Designing a minibinder for the ribonuclease P protein

How can a small protein grip a surface that mixes positive charge with exposed nonpolar groups? On the ribonuclease P protein component from Candidatus Saccharibacteria, arginines and lysines surround strands bearing valine and methionine. A binder has to cover the greasy side chains while leaving the charged ones either a partner or access to water.

Target sequence: MLAQKHRFHGHASLKYVYRNGAVSRSRLFMVRAVPNSRRMDPRCSVVVSKKVLKSAVGRNRIRRRVYHLLHARLAEFVGAQDVVVMVCTAEVALVPYEELMAQLYTQLTDVGVFAPQE

Starting binder, a helical protein of 87 residues: GGEMGVDISDEDINAAFEAMEKGDTEKAIRRLRRIWRKYKSEDDAWLIMFMAMDLADHPNASKEIRETFLEIMDEIADFVLEEEAKR

Co-folded model of the target and the binder:
Amino acid sequence: MLAQKHRFHGHASLKYVYRNGAVSRSRLFMVRAVPNSRRMDPRCSVVVSKKVLKSAVGRNRIRRRVYHLLHARLAEFVGAQDVVVMVCTAEVALVPYEELMAQLYTQLTDVGVFAPQE
Amino acid sequence: GGEMGVDISDEDINAAFEAMEKGDTEKAIRRLRRIWRKYKSEDDAWLIMFMAMDLADHPNASKEIRETFLEIMDEIADFVLEEEAKR
Repeated sequence: MLAQKHRFHGHASLKYVYRNGAVSRSRLFMVRAVPNSRRMDPRCSVVVSKKVLKSAVGRNRIRRRVYHLLHARLAEFVGAQDVVVMVCTAEVALVPYEELMAQLYTQLTDVGVFAPQE
Repeated sequence: GGEMGVDISDEDINAAFEAMEKGDTEKAIRRLRRIWRKYKSEDDAWLIMFMAMDLADHPNASKEIRETFLEIMDEIADFVLEEEAKR
């Protein structure tokens, strides 16, 4: 067998990790997080499907709004994690910032992104 | 062990990342889209979503290639939301 260096770049060995990350569900968001040992820093992706909102401009506006909330607290993330925040409704564009942050905080804590407060 | 039955094969997963590592970014896109079409399920949707996230962030991905992978993640989200609505 050839040297296994590029197999360490492959992701097949992380199949179970990607499948078994914790999930938090609400009317506004589905949040899933997995550890990523190949990175030093956490990262987030915000996903807004066309079924949620057909307008590409509108979807990008929602992504930027949610991404800004996540980046405001990125230093509080526990370890190097990959986090996906799936927006479930276009209503997220209209929800006040503090309410969105509170909901995201709860869901990020649920999936182990933030340390438990107590 | 041996070949897995209906599971995503290790070879398919690694081929997508190997294409990206070699700079063949269009091939990486084609490989990921083929995996999505072939293995569409709720558990595999999240696996493929995280694969797309890794590919989008790869140093060889141009801005345009990154956006394509992010669009694939949005398409996978359509499926996940549809499956969630059935519950």

Every structure and binding effect described here is computed, and none is measured. Each candidate is made from and compared with the parent sequence, the best design so far. Its substitutions, always in the binder, carry forward only where stated.

1. Q: What do E21H in helix 1 and L70P in helix 4 do, given that neither original residue steadily touches the target? A: Predicted affinity falls. H21 only grazes target Q4, and P70 makes no lasting contact. Proline lacks a backbone hydrogen-bond donor and may disturb helix 4, although its effect is not isolated.

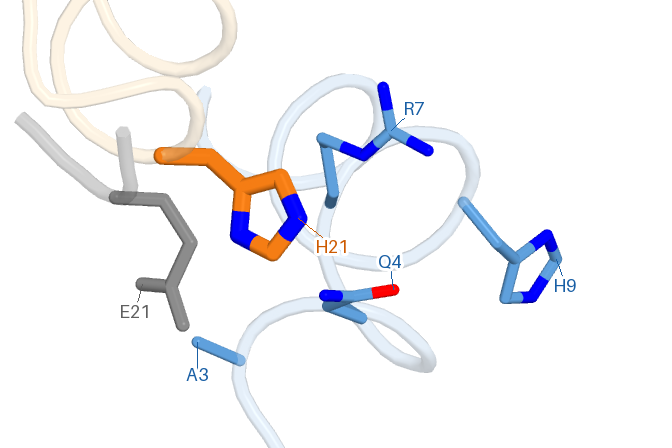
E21H near target Q4, R7 and H9, with the old side chain gray, the new one orange and target residues blue. In every panel, a dashed line is a polar contact in that particular model; some don't hold up in repeat predictions, and the text doesn't count them.

2. Q: Binder A77 rests on target M86, while D78 hydrogen-bonds to target S49 and lies against K51. How do A77V and D78G fare? A: They are predicted to be strongly deleterious. Valine adds contact with target V47 and S49, but glycine gives up the hydrogen bond. That loss, with glycine's tendency to loosen helices, may outweigh the added packing.

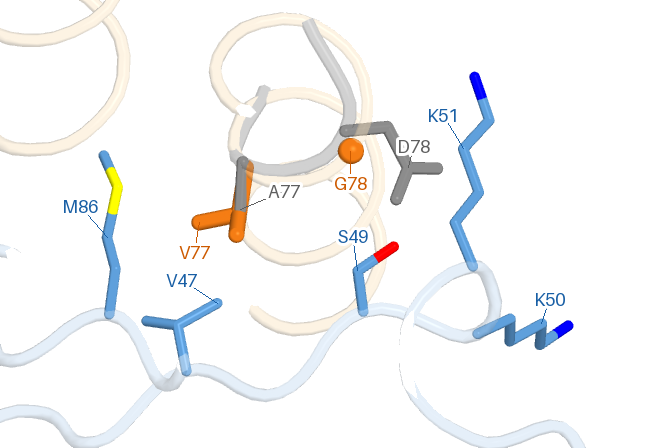
A77V and D78G with target V47, S49, K51 and M86.

3. Q: Binder F50 sits among target Y18, R32, V34, D82 and V84, and binder D54 bonds with target Y18, R38 and R43. M73 skims the target's strands, and D74 pairs with target R63. What follows from F50V, D54K, M73N and D74N? A: Predicted affinity falls steeply. V50 packs against target Y18 alone, and both asparagines make only glancing contact. K54 finds target D82, but this salt bridge probably cannot repay the lost ring and arginine pairings.

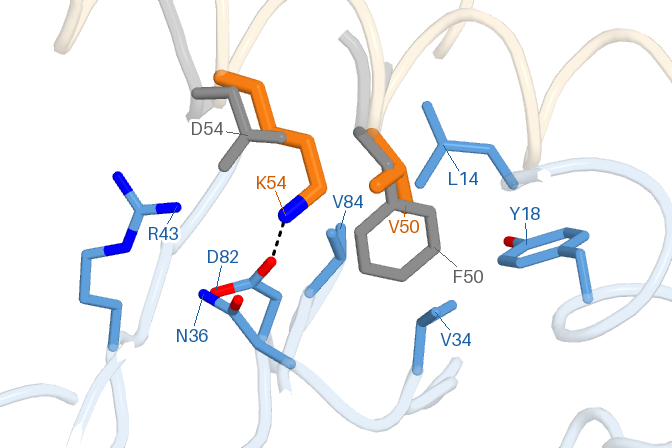
D54K and F50V with target L14, Y18, R43 and D82.

4. Q: What about just F50V and D74N, replacing the ring beside target Y18 and the acid paired with target R63? A: This pair is also predicted to impair binding severely. V50 scarcely reaches the ring's former neighbors, and neutral N74 forms no salt bridge. A large loss therefore does not require D54K or M73N, though either remaining substitution could be responsible.

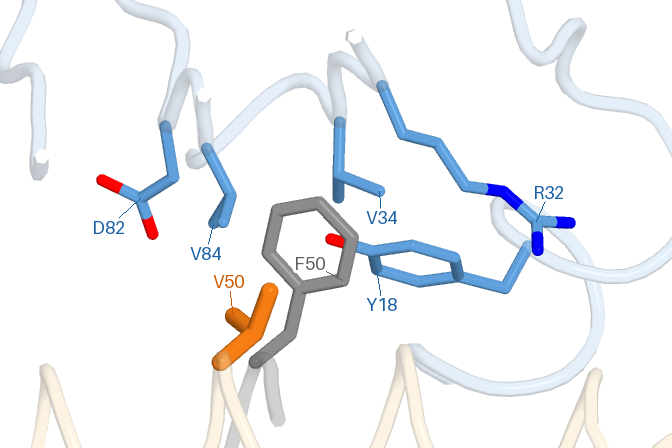
F50V with target Y18, R32, V34, D82 and V84.

5. Q: Binder W46 covers target M30, R32, V84 and M86, with binder M73 brushing the same sheet. D10 and E82 pair with target K15 and K51, respectively. What is the effect of D10E, W46F, M73L and E82M? A: There is a large fall in predicted affinity. F46 misses target V84, both lysine salt bridges disappear, and L73 stays marginal. The smaller ring and the lost charge pairs may each contribute.

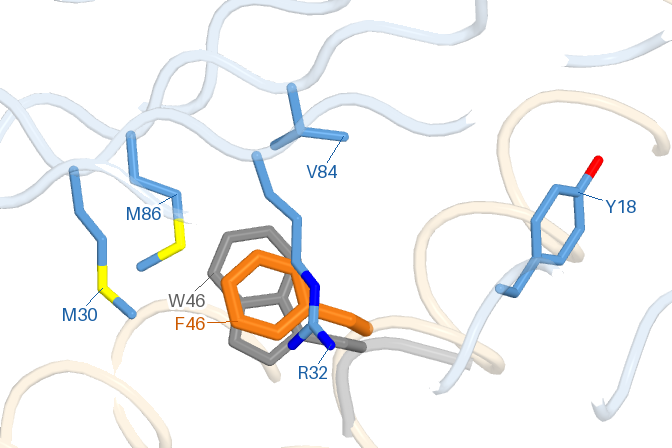
W46F with target M30, R32, V84 and M86.

6. Q: How does the binder respond to D44E, F50M, D78S and L81G, which change its partners for target R19, the Y18 patch, S49 and M86/C88, respectively? A: The set is predicted to be highly deleterious. No reliable bound arrangement emerges, so contacts cannot explain the result. Removing nonpolar bulk from helices 3 and 4 together is one plausible cause.

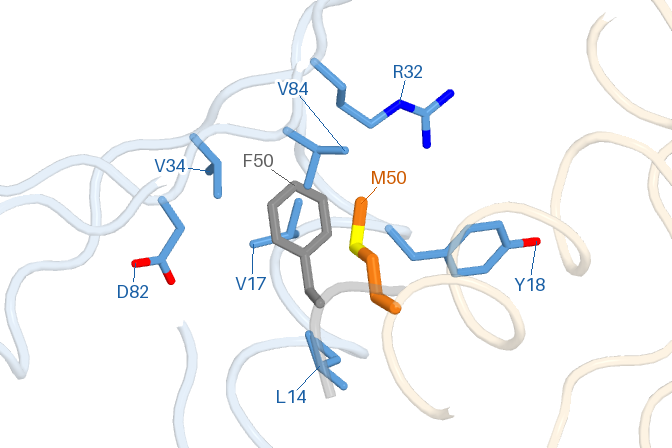
F50M with target Y18, R32, V34 and V84.

7. Q: Binder D10 pairs with target K15, F17 touches target H11, L47 lies on target K15 and Y18, and D78 hydrogen-bonds to target S49. What comes of D10L, F17M, L47F and D78E? A: Together they are predicted to impair binding. F47 additionally reaches target L14, but the salt bridge, histidine contact and hydrogen bond all go. Those losses could mask any benefit from the new ring.

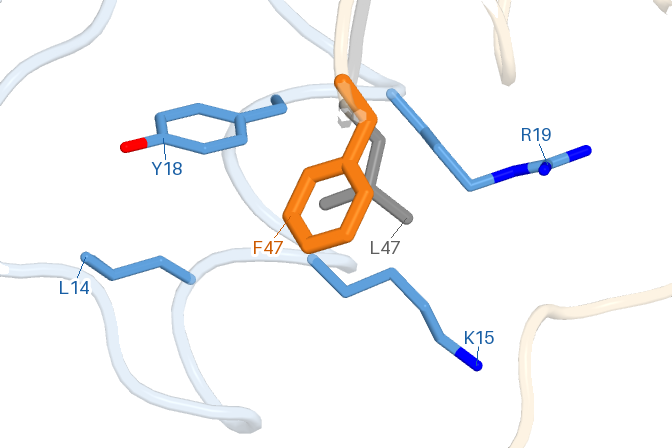
L47F with target L14, K15 and Y18.

8. Q: F17G removes a ring beside target H11, and A77F adds one where alanine meets target M86. What is the net effect? A: Predicted affinity falls sharply. The modelled complex is too uncertain to assign contacts. Phenylalanine may crowd the target's sheet, and glycine may destabilize binder helix 1.

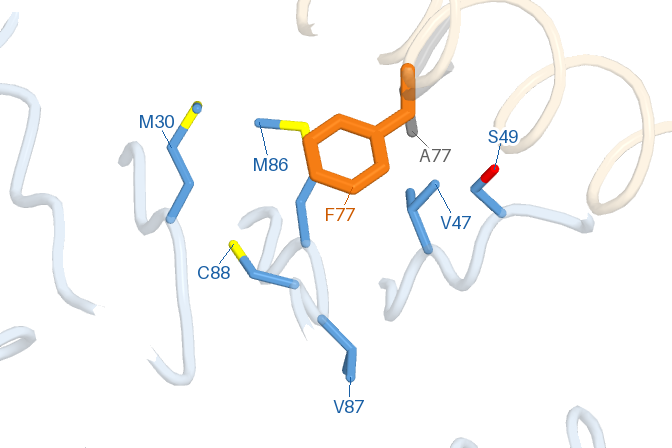
A77F with target V47, S49 and M86.

9. Q: Binder L47 and F50 both touch target Y18 from helix 3. What happens with L47V and F50L? A: The pair is predicted to be deleterious. Both still meet the tyrosine, but valine loses target K15, and leucine loses target R32, D82 and V84. Nonpolar character alone seems insufficient here, as smaller side chains cover less surface.

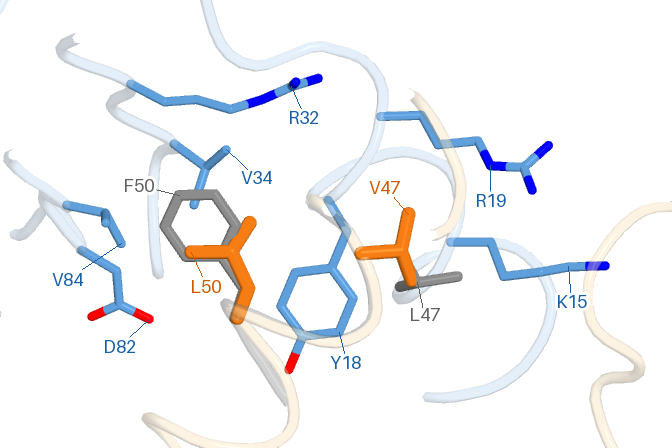
F50L and L47V with target K15, Y18, R32 and V34.

10. Q: Binder F17 leans on target H11, and D57 forms salt bridges with target R39 and R43. What do F17N and D57Q change? A: They are predicted to be neutral, and the parent sequence stays. N17 leaves the histidine, while Q57 lies against target R43 without a charge pair. Binder D54 picks up target R39, and binder M49 and A77 reach target V47, which may compensate.

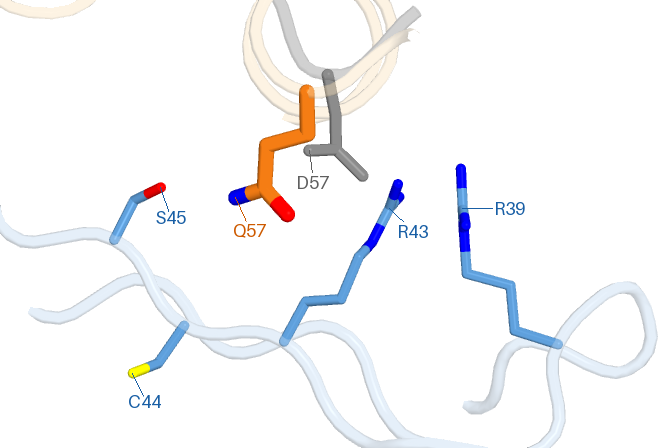
D57Q with target R39 and R43.

11. Q: What if F17V replaces the ring at target H11 while F50W enlarges the one between target Y18 and V84? A: Predicted affinity falls. W50 keeps phenylalanine's partners and adds a hydrogen bond to target D82, but binder V17 loses the histidine and some packing elsewhere slips. Since candidate 10 tolerates losing that histidine contact, tryptophan's bulk is a reasonable but unproven suspect.

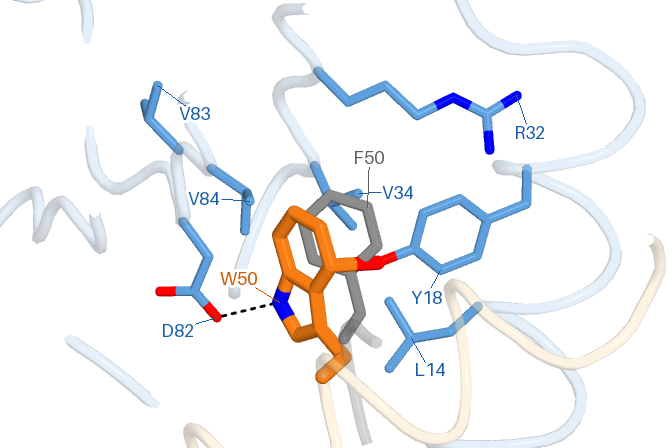
F50W with target Y18, R32, D82 and V84.

12. Q: Binder E18 has no steady partner, D44 pairs with target R19, L47 meets target K15 and Y18, and A77 touches target M86. How do E18H, D44R, L47I and A77H fare? A: They are predicted to impair binding greatly. H77 packs broadly and hydrogen-bonds to the target backbone at S49 and V87, yet target R19 loses its salt bridges and I47 misses target K15. Arginine may be repelled by this basic patch, and the histidine's added contacts need not be favorable.

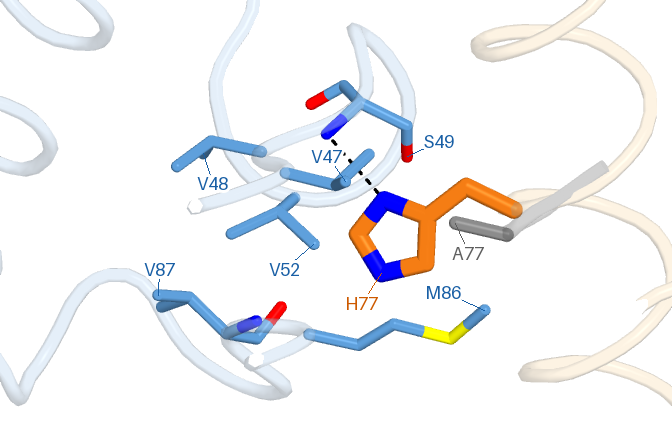
A77H with target V47, S49, M86 and V87.

13. Q: D10V and D44L replace the acids paired with target K15 and R19, F50L replaces the ring on target Y18, and M73E alters a light contact with the sheet. What results? A: Predicted affinity falls a long way. The binder shifts, both salt bridges vanish, L50 misses target Y18, and E73 lies on target V47. Removing acids from basic partners while placing one on a nonpolar surface is probably a poor exchange.

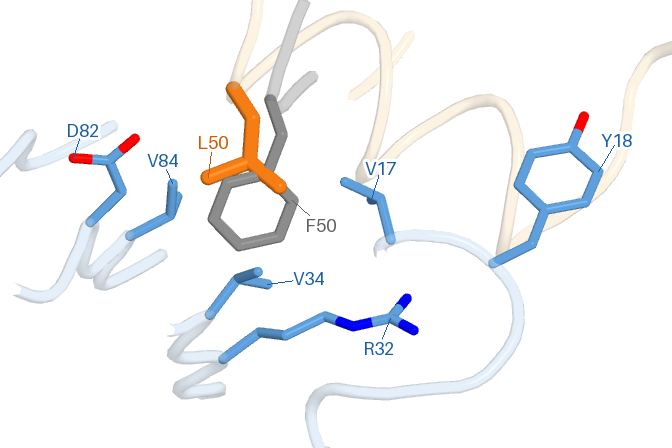
F50L with target Y18, V34, D82 and V84.

14. Q: Binder F17 touches target H11, E18 lacks a stable contact, and L47 and F50 share target Y18. What do F17Y, E18A, L47F and F50K bring? A: The combination is predicted to be very deleterious. Y17 keeps the histidine and F47 adds target L14, but the binder moves and K50 sits near target R43. Charge repulsion and lost aromatic packing at position 50 offer the likeliest explanation.

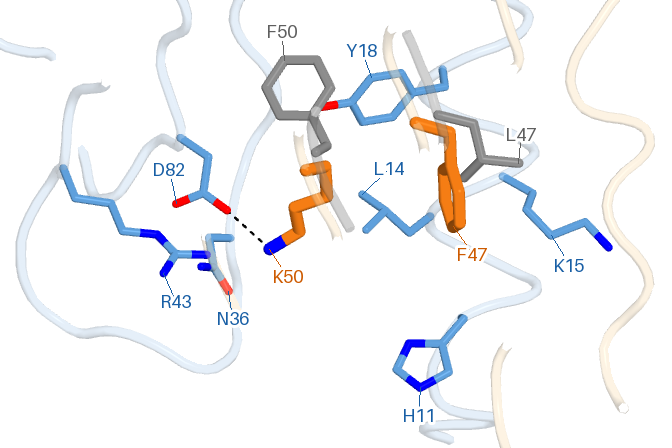
F50K and L47F with target L14, Y18 and R43.

15. Q: Binder E3 has no regular contact, L47 lies on target K15 and Y18, M49 touches target V84, and D74 pairs with target R63. What comes of E3K, L47F, M49I and D74E? A: Predicted affinity rises, and this candidate becomes the parent sequence. F47 adds target L14, I49 keeps target V84, E74 pairs with both target R59 and R63, and K3 remains free. The broader ring and longer acid may outweigh the loss of salt bridges to target R19, though no single substitution can take the credit.

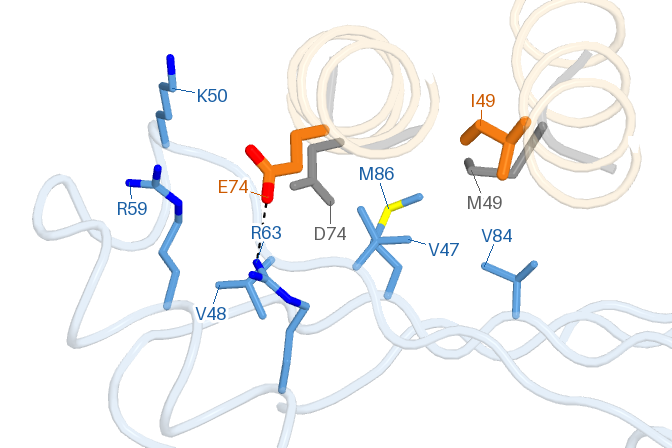
D74E and M49I with target R59, R63 and V84.

16. Q: Binder D10 meets target A12 and K15, and E74 bridges target R59 and R63. What is the effect of D10M and E74W? A: A steep fall in predicted affinity follows. M10 settles against target G10, and W74 against target V47. These uncharged contacts apparently cannot replace the salt bridges of the two acids.

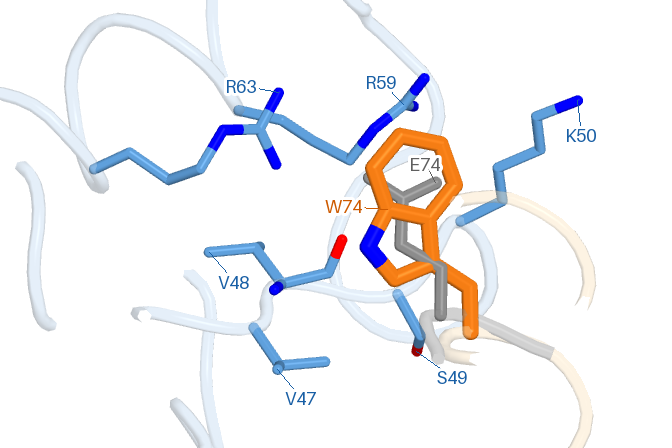
E74W with target V47, R59 and R63.

17. Q: Binder F17 rests on target H11, while L70 has no consistent partner. How do F17Y and L70M fare? A: They are predicted to improve binding, and both enter the parent sequence. Y17 retains the histidine contact, and M70 lies against target R63. Flexible methionine may fit along the arginine's carbon chain, and tyrosine's hydroxyl may suit a polar edge, but their effects are not separated.

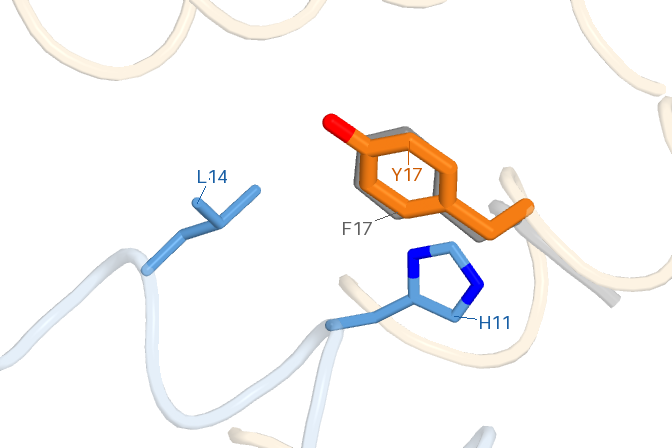
F17Y with target H11 and L14.

18. Q: Binder W46 now spans target Y18, M30, R32, V84 and M86. What happens when W46F accompanies the reversions Y17F, F47L and M70L, at positions touching target H11, L14/K15/Y18 and R63? A: The candidate is predicted to impair binding severely. F46 loses target Y18 and V84, and L47 loses target L14, although salt bridges to target R19 return. F17 and L70 keep their partners, so reduced packing at binder positions 46 and 47 seems the likelier cause.

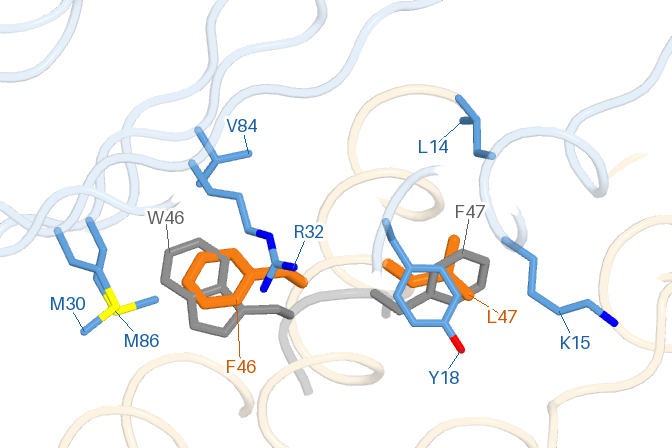
W46F and F47L with target L14, Y18, M30, V84 and M86.

Candidate 17 is the best design overall, with higher predicted affinity than the start. It carries E3K, F17Y, L47F, M49I, L70M and D74E.

Final sequence: GGKMGVDISDEDINAAYEAMEKGDTEKAIRRLRRIWRKYKSEDDAWFIIFMAMDLADHPNASKEIRETFMEIMEEIADFVLEEEAKR

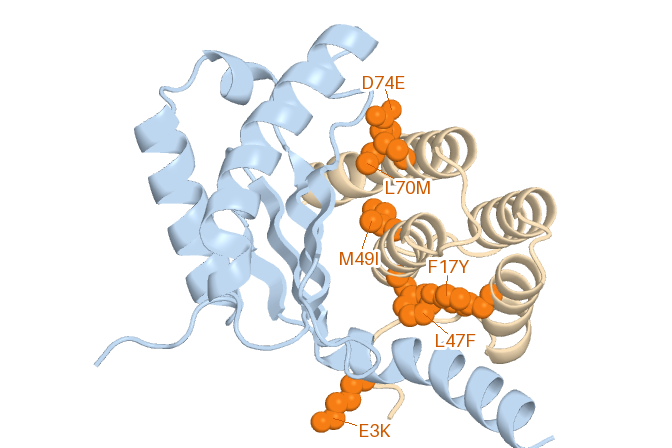
The final complex, with the target pale blue, the binder pale orange and side chains that differ from the start as orange spheres.

The predictions favor an aromatic center on binder helix 3: W46 across target M30, V84 and M86, F47 against target L14, K15 and Y18, and F50 between target Y18 and the sheet. Every candidate replacing W46 or F50 loses predicted affinity, though always alongside other substitutions. Binder I49, M53, V80 and L81 extend the nonpolar surface, and Y17 and M70 are favored as a pair.

Around that center, the predictions favor acids at binder positions 10, 54 and 74, facing target K15, R43 and R59/R63, with glutamate at 74 reaching both arginines. They also favor keeping binder A77 small and D78 hydrogen-bonded to target S49, while the salt bridges of binder D44 and D57 appear more dispensable. They argue against shrinking the central rings, placing positive charges near the target's arginines, trading the key acids for nonpolar side chains, and putting glycine or proline into the contacting helices.